# Editing a minibinder against a Curtobacterium MarR regulator

The target is a MarR-family DNA-binding transcriptional regulator from Curtobacterium.

Target sequence: MSAQDRLEFFDALVRTQIAVWNAADTAVTAASGLSLGSVTALRVVDGRGGTARVQDVAETVVITVGAASKVVDRLEREGCVRRVPHPDDRRSSRLEVTPEGARALAVARAALDGALEAATAGVPAAHLEQVRAVLARIRRGD

Starting binder: EERTEEEFREELEDIFEEIQELMENFYNLVKRSGDTSKEAAEILYLLFKAYLQLRFLLSAGNVDEEDVEEVKRMYYRAKRLVEEFEEKLKKQ

Modelled complex:
């Protein structure tokens, strides 16, 4: 694989991510009132089952801790997430999805699923699985 | 006198549009020139990082001047590198 081929692959990843994100953001916002950025952070918190920290959000979405903290602050103000102090207050909080956040996330997930289905409609499921496996291998450094 | 959060958000939105345009223009420049250097890949990466940061900041609450300055530093670094890259191509 040439240097040109690697650059074209990188650009395709970036352009695809941007296009799919924008379509999903439109659908999720229309259905739930939450931006896809907020929903993505909420999904990270939900997936951790009450053990999430702001840095888990930052690492997953590849942004600074400061930016992640401000997204979480927005979710807290909107009642979707709450910060749970450690009993000893060891300089960290844990994040939990509230019942209100869980309901909003359910609506957002349905809209996200529809948008992703539309974005991938022309691609056989077997090909999507192969692409997912290759991307996972690249992330692991295999 | 002091800038508001709304003004910070407007500035972030302006930079967001500029980044998307610069990414598109730079990719087309690299494609037309046939240049395959690691420098071109690094510039695209820096633009994408600024884009990601901006996308999440626009979803955030209480954006402030520090957020704008951080994104500006990322963006203007990438933009300067694009300009230097273009100058090298003109000298060929």
């Amino acid at each position: 694989m040439s240097a040109q081929d690697r650059l074209e692959f990188f650009d395709a990843l970036v352009r695809t991510q941007i296009a799919v994100w924008n379509a999903a953001d439109t659908a999720v916002t229309a259905a739930s009132g939450l931006s896809l950025g907020s929903v993505t952070a909420l999904r990270v918190v939900d997936g951790r089952g009450g053990t999430a920290r702001v840095q888990d959000v930052a690492e997953t979405v590849v942004i600074t801790v400061g930016a992640a903290s401000k997204v979480v602050d927005r979710l807290e103000r909107e009642g979707c997430v709450r910060r749970v102090p450690h009993p000893d207050d060891r300089r960290s909080s844990r994040l939990e999805v509230t019942p209100e956040g869980a309901r909003a996330l359910a609506v957002a997930r349905a809209a996200l699923d529809g948008a992703l289905e539309a974005a991938t409609a022309g691609v056989p499921a077997a090909h999507l699985e192969q692409v997912r496996a290759v991307l996972a291998r690249i992330r692991r450094g295999d | 006198e002091e800038r508001t959060e709304e003004e910070f958000r407007e500035e972030l939105e302006d930079i967001f549009e500029e980044i998307q345009e610069l990414m598109e223009n730079f990719y087309n420049l690299v494609k037309r020139s046939g240049d395959t250097s690691k420098e071109a890949a690094e510039i695209l990466y820096l633009l994408f990082k600024a884009y990601l940061q901006l996308r999440f900041l626009l979803s955030a609450g209480n954006v402030d001047e520090e957020d704008v300055e951080e994104v500006k530093r990322m963006y203007y670094r990438a933009k300067r590198l694009v300009e230097e890259f273009e100058e090298k191509l003109k000298k060929q």

All structures and changes in binding described here are computed predictions, not measurements.

1. The first variant is T36D+F48A+A60S. In the starting binder, loop residue T36 rests on target A3 and Q4, while on helix 2, F48 covers target V14 and A60 meets K70 and V71. The variant is predicted to bind far worse. It has no reliable pose, so lost packing at V14 is only one possible cause, and the start remains the working design.

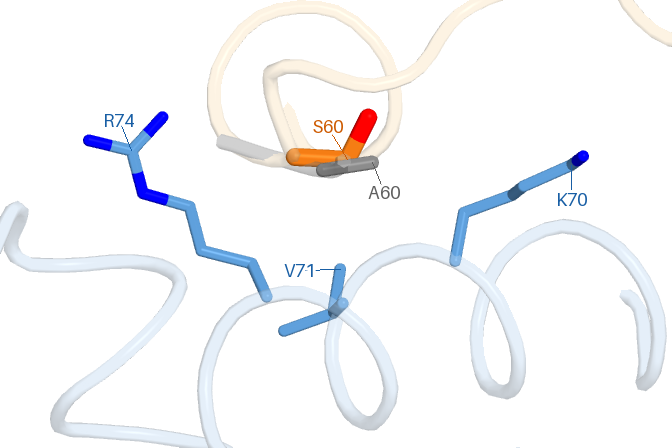
A60S beside target K70, V71 and R74, with the old side chain gray, the new one orange and target residues blue. In every panel, a dashed line is a polar contact in that particular model; the text goes by what most predictions agree on, which may be fewer bonds.

2. In Y45G+R55F+E70T, binder R55 starts out hydrogen-bonded to target Q17 and lying against W21, while Y45 and E70 only graze target F10 and T64, respectively. The modelled interface deteriorates. F55 still meets W21 but cannot bond to Q17, and G45 and T70 make no lasting contact. Binder S59 also lets go of target S35 and G37. These losses may outweigh a new backbone hydrogen bond between binder N62 and target K70.

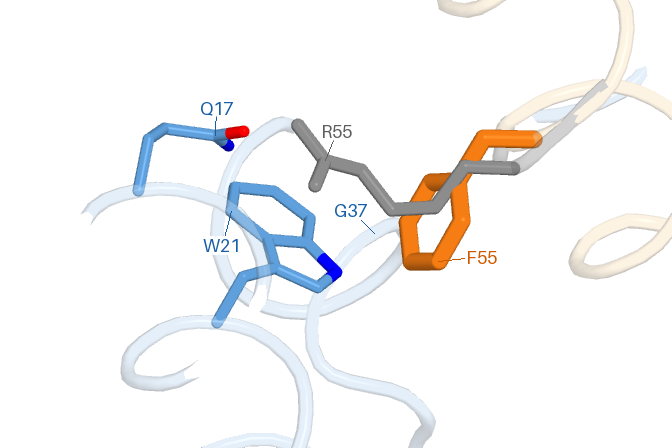
R55F with target Q17, W21 and G37.

3. F48L+Y51W+A60V changes three helix 2 residues, which sit on target V14, on I18, and on K70 and V71, respectively. It scores below the working design and cannot be placed with confidence. All three replacements are hydrophobic, which suggests that shape matters along this face as well as greasiness.

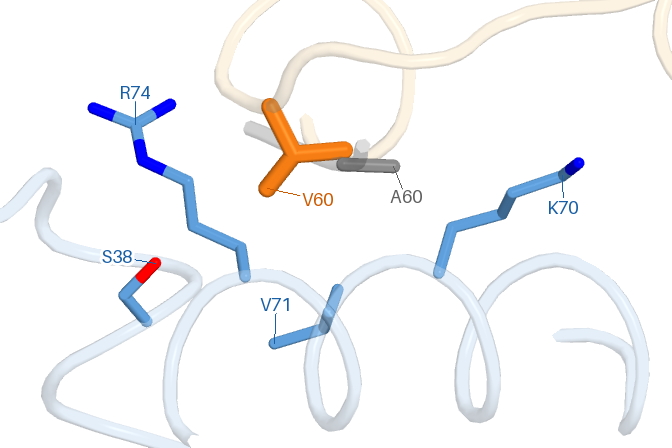
A60V among target S38, K70, V71 and R74.

4. Next is R55F+F56L+D67E. Binder R55 engages target Q17 and W21, F56 nestles among target W21, G37, V61, I63 and V71, and D67 on helix 3 forms a salt bridge with target K70. The combination is expected to reduce affinity sharply. No dependable pose emerges; R55F has now appeared in two losing variants, but never alone.

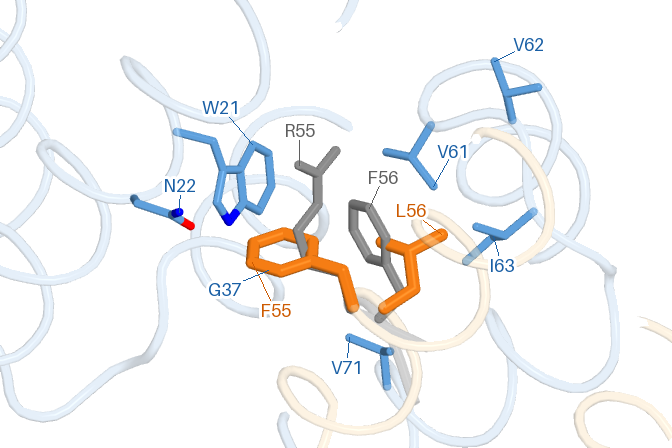
F56L and R55F, overlaid on the earlier pose, near target W21, G37, V61, I63 and V71.

5. Q53K+D64Q alters two polar contacts. Binder Q53, on helix 2, hydrogen-bonds to both the backbone and side chain of target T64, and loop residue D64 pairs with target K70. This is predicted to destabilize the complex greatly. The pose is uncertain, but both edits make the binder more positive near K70, which may be unfavorable.

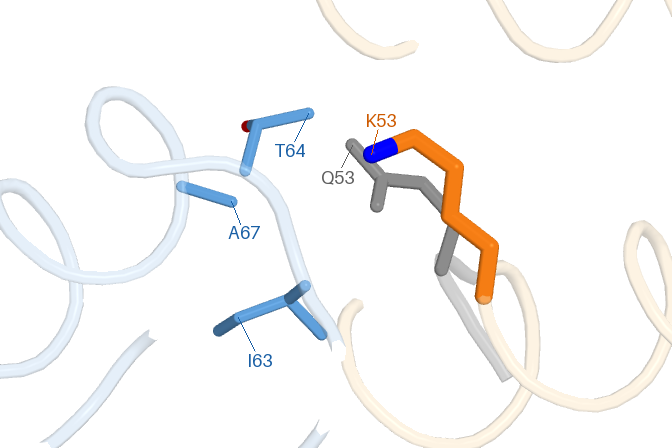
Q53K beside target I63, T64 and A67.

6. With D35S+F48W+R55T, the edits fall on a loop aspartate that brushes target L7, the ring over target V14, and the arginine at target Q17 and W21. Predicted binding is worse, with no trustworthy geometry. Threonine is probably too short to replace arginine's contacts, and tryptophan may crowd its site, but the effects cannot be separated.

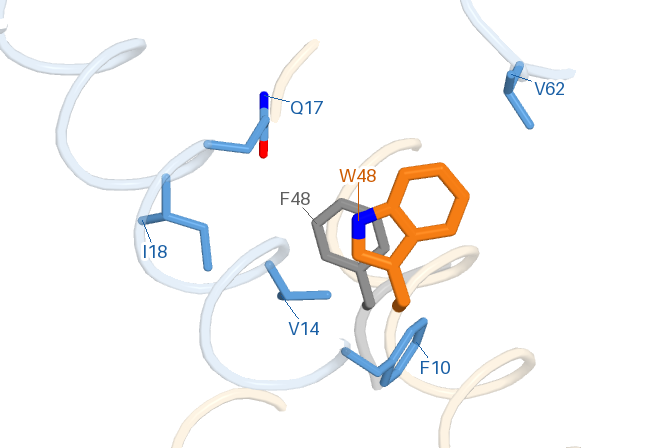
F48W with target F10, V14, Q17, I18 and V62.

7. Y51N+N62Y replaces the tyrosine lying on target I18 and a loop asparagine that skims target K70 and R77. The variant scores far below the working design. Its placement is unresolved, though a small polar side chain at 51 would plausibly leave the hydrophobic I18 uncovered.

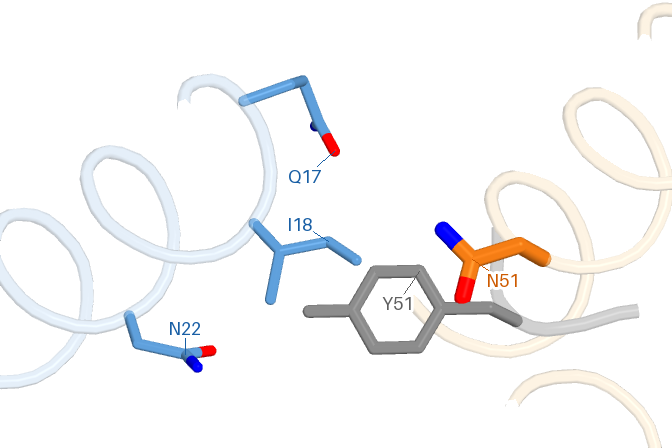
Y51N near target Q17, I18 and N22.

8. L44A+F48L trims residues on successive turns of helix 2, which cover target F10 and V14. A large drop in affinity is expected. There is no firm pose to inspect, but the likely cost is thinner hydrophobic packing against the target's first helix.

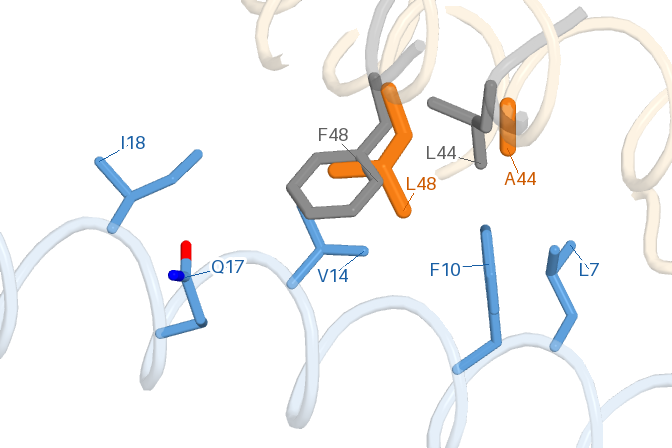
F48L and L44A, overlaid on the earlier pose, facing target L7, F10, V14, Q17 and I18.

9. Y27K+R55D changes a helix 1 tyrosine resting on target D11 and R15, together with the arginine at target Q17 and W21. The pair is predicted to bind much worse and yields no clear pose. Either edit could be responsible: lysine brings positive charge toward R15, and aspartate lacks arginine's reach across W21.

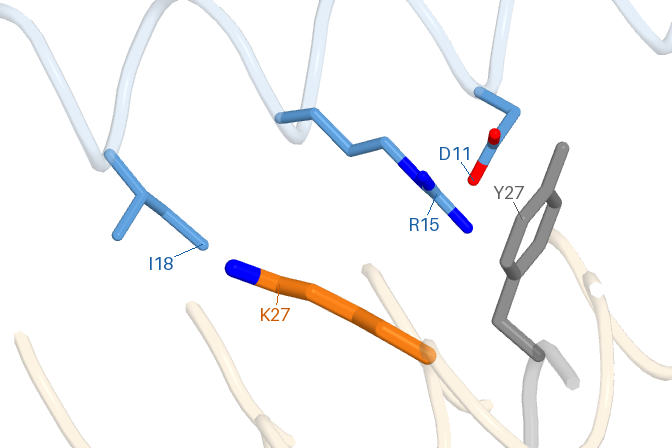
Y27K with target D11, R15 and I18.

10. Q53K now comes alone, replacing the glutamine that hydrogen-bonds to target T64. It scores far below the working design, so this edit could by itself account for variant 5. Although no pose is reliable, a reasonable inference is that the site needs a hydrogen-bond acceptor, which lysine's side chain cannot supply.

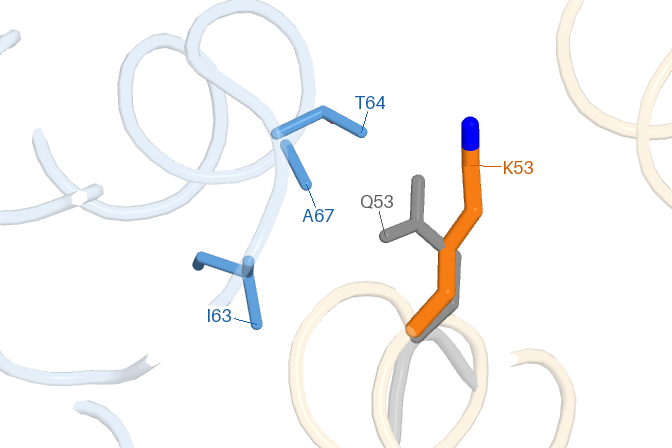
Q53K facing target I63, T64 and A67.

11. The single edit A60I enlarges the alanine tucked against target K70 and V71. It is expected to reduce affinity, leaving the starting sequence still the working design. The new contacts cannot be assigned, but helix 2 probably approaches the target too closely here for a bulky, branched residue, which also fits the variant containing A60V.

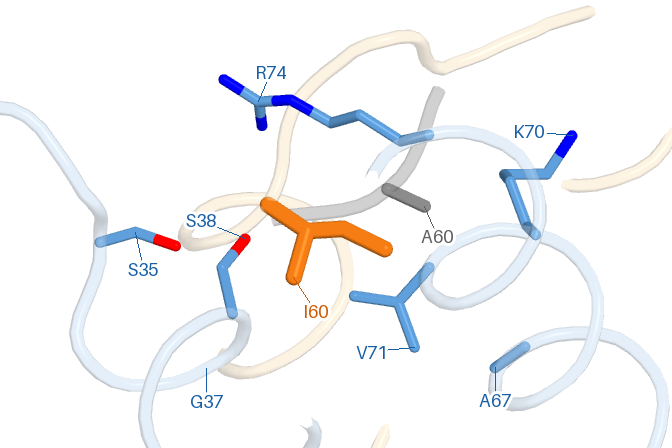
A60I amid target S35, G37, S38, A67, K70, V71 and R74.

12. S59D changes a helix 2 serine that hydrogen-bonds to target S35 and touches G37. The modelled interface improves, and S59D joins the working design. D59 keeps the S35 bond and adds a backbone hydrogen bond with target R74. Binder A60 and N62 gain backbone hydrogen bonds with target R77 and K70, respectively, and L57 takes over from D67 in packing against K70. Binder R9 also no longer sits near the like-charged R74. An acid seems to suit this basic neighborhood, despite the nearby target D25.

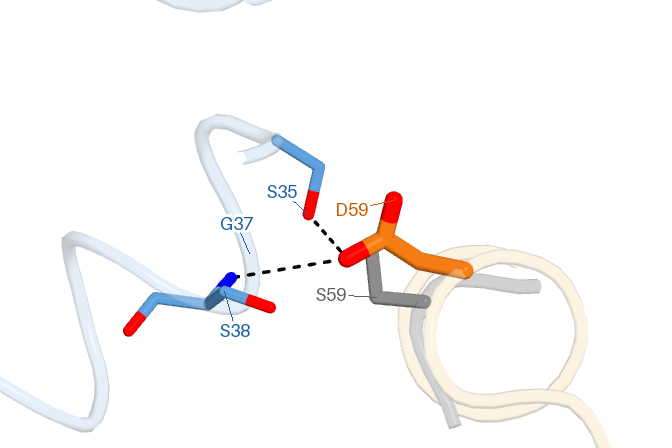
S59D beside target S35, G37 and S38.

13. Next comes F48Y+N62Q+E70Q. In the working design, F48 lies on target V14 and Q17, N62 has its backbone bond with target K70, and E70 hydrogen-bonds to target T64. Predicted affinity is essentially unchanged, and the edits are not kept. Y48 gains a hydrogen bond to Q17 and Q62 one to target R77, but binder R55 loses its Q17 bond, L57 leaves K70, and Q70 hardly reaches T64. The gains and losses appear to cancel.

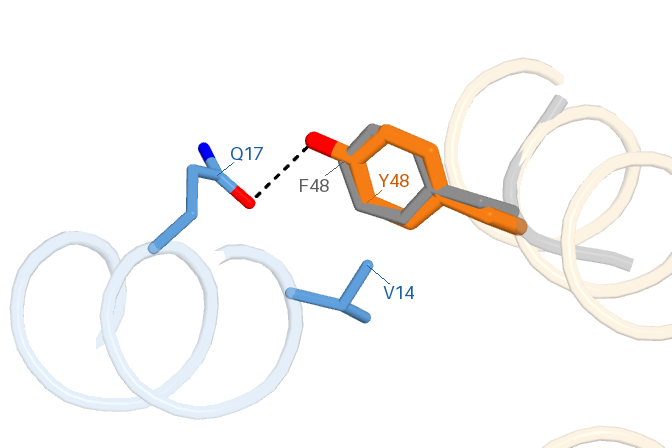
F48Y with target V14 and Q17.

14. E17K+L44M+Q53E combines a helix 1 position without stable target contact, the leucine on target F10, and the glutamine bonded to target T64. It is predicted to stabilize the complex, and all three edits carry forward. M44 stays on F10 and E53 preserves the bonds to T64, while binder E70 loses its own. Glutamate fits the proposed need for an acceptor at 53, but these contacts do not explain the gain.

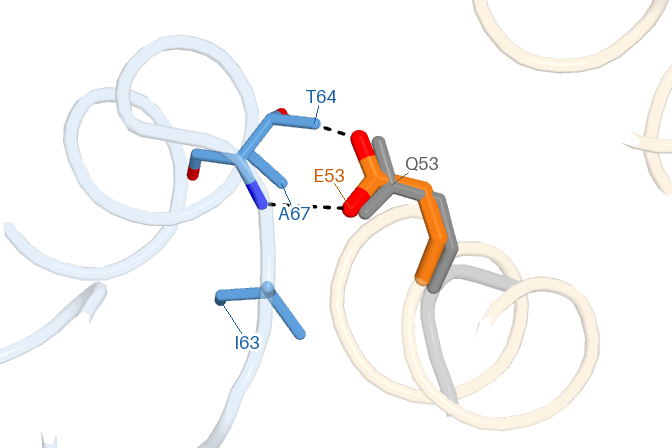
Q53E beside target I63, T64 and A67.

15. In G34N+D35V+A41W, the two loop residues initially just brush target Q4 and L7, and A41 on helix 2 has no persistent partner. The variant scores above the working design and replaces it. W41 now reaches target R6, L7 and F10, whereas N34 remains marginal and V35 makes no stable contact. Surface buried by the tryptophan is the likeliest explanation, though that edit is not tested alone.

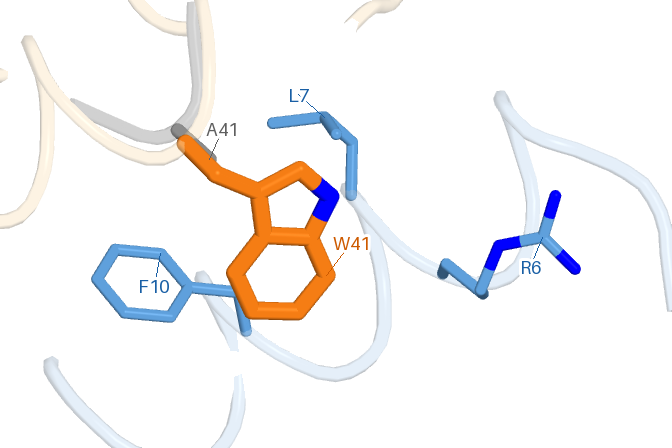
A41W with target R6, L7 and F10.

16. V30A+F56A shrinks a helix 1 valine on target L7 and the phenylalanine surrounded by target W21, G37, V61, I63 and V71. The pair is expected to enhance affinity and is retained. A56 keeps only I63, A30 grazes target Q4 and L7, and binder W41 loses L7. Meanwhile, binder S37 and L52 settle onto target A3 and V62. Less bulk may let the helices seat differently, but the contacts alone do not account for the improvement.

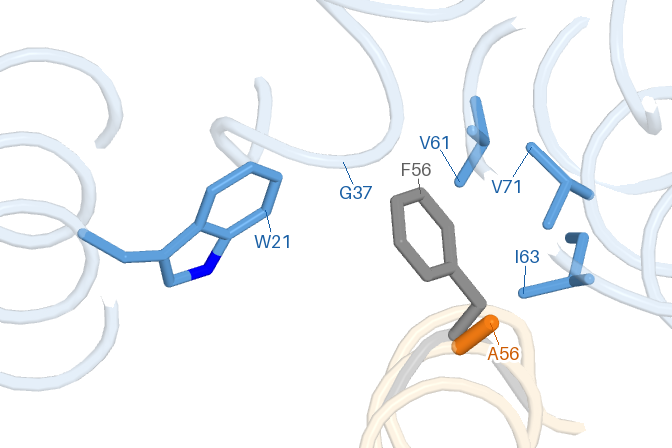
F56A among target W21, G37, V61, I63 and V71.

17. Y27I+A40V+A60G edits the tyrosine now on target L7 and D11, an alanine at the edge of L7, and the alanine that meets target K70 and V71 and has a backbone bond with R77. The modelled interface deteriorates, so the working design stands. I27 keeps the tyrosine's partners, but V40 finds none, and G60 loses the R77 bond and most of its packing. Contacts shift elsewhere too: binder K31 pairs with target D11, L52 leaves target V62, and R9 again approaches target R74. Glycine's missing methyl and greater flexibility may loosen the end of helix 2, although the other edits could contribute.

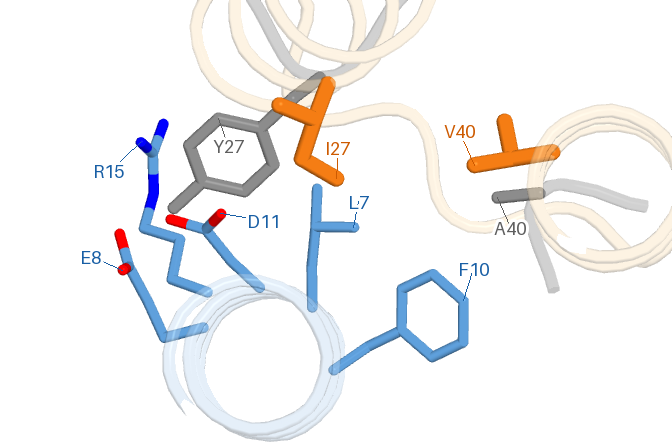
Y27I and A40V near target L7, E8, F10, D11 and R15.

The best design is variant 16, carrying E17K+V30A+G34N+D35V+A41W+L44M+Q53E+F56A+S59D. It is predicted to bind far better than the start, with a confidently modelled interface.

Final sequence: EERTEEEFREELEDIFKEIQELMENFYNLAKRSNVTSKEAWEIMYLLFKAYLELRALLDAGNVDEEDVEEVKRMYYRAKRLVEEFEEKLKKQ

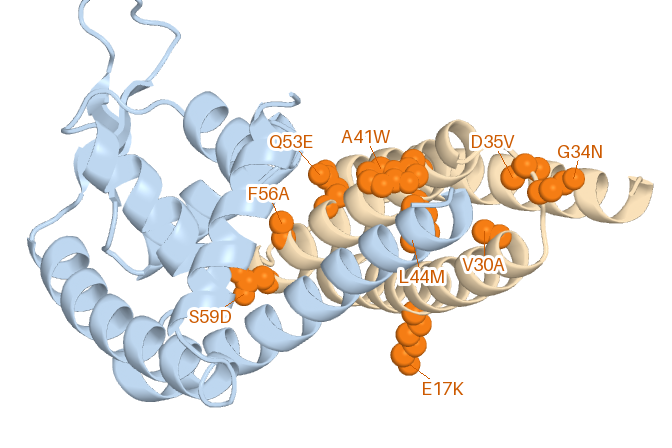
The final complex, with the target pale blue, the binder pale orange and side chains that differ from the start as orange spheres.

The predictions favor a binder whose helix 2 lays large hydrophobic side chains along the target's first helix: W41 and M44 on target F10, F48 on V14, and Y51 on I18. They also favor an acceptor, glutamine or glutamate, at binder 53 for target T64, arginine at 55 for Q17 and W21, and aspartate at 59, which in the final model bonds to target S35 and forms a salt bridge with R74. Alanine suits binder 60, and also serves at 56, at least alongside V30A. At the flanks, binder E24 pairs with target R15, and binder D64 and D67 with target K70.

The clearest things to avoid are lysine at 53 and isoleucine at 60, each predicted to weaken binding on its own. Variants that shrink 44, 48 or 51, replace R55, or put glycine at 60 also score lower, although that evidence comes only from combined edits.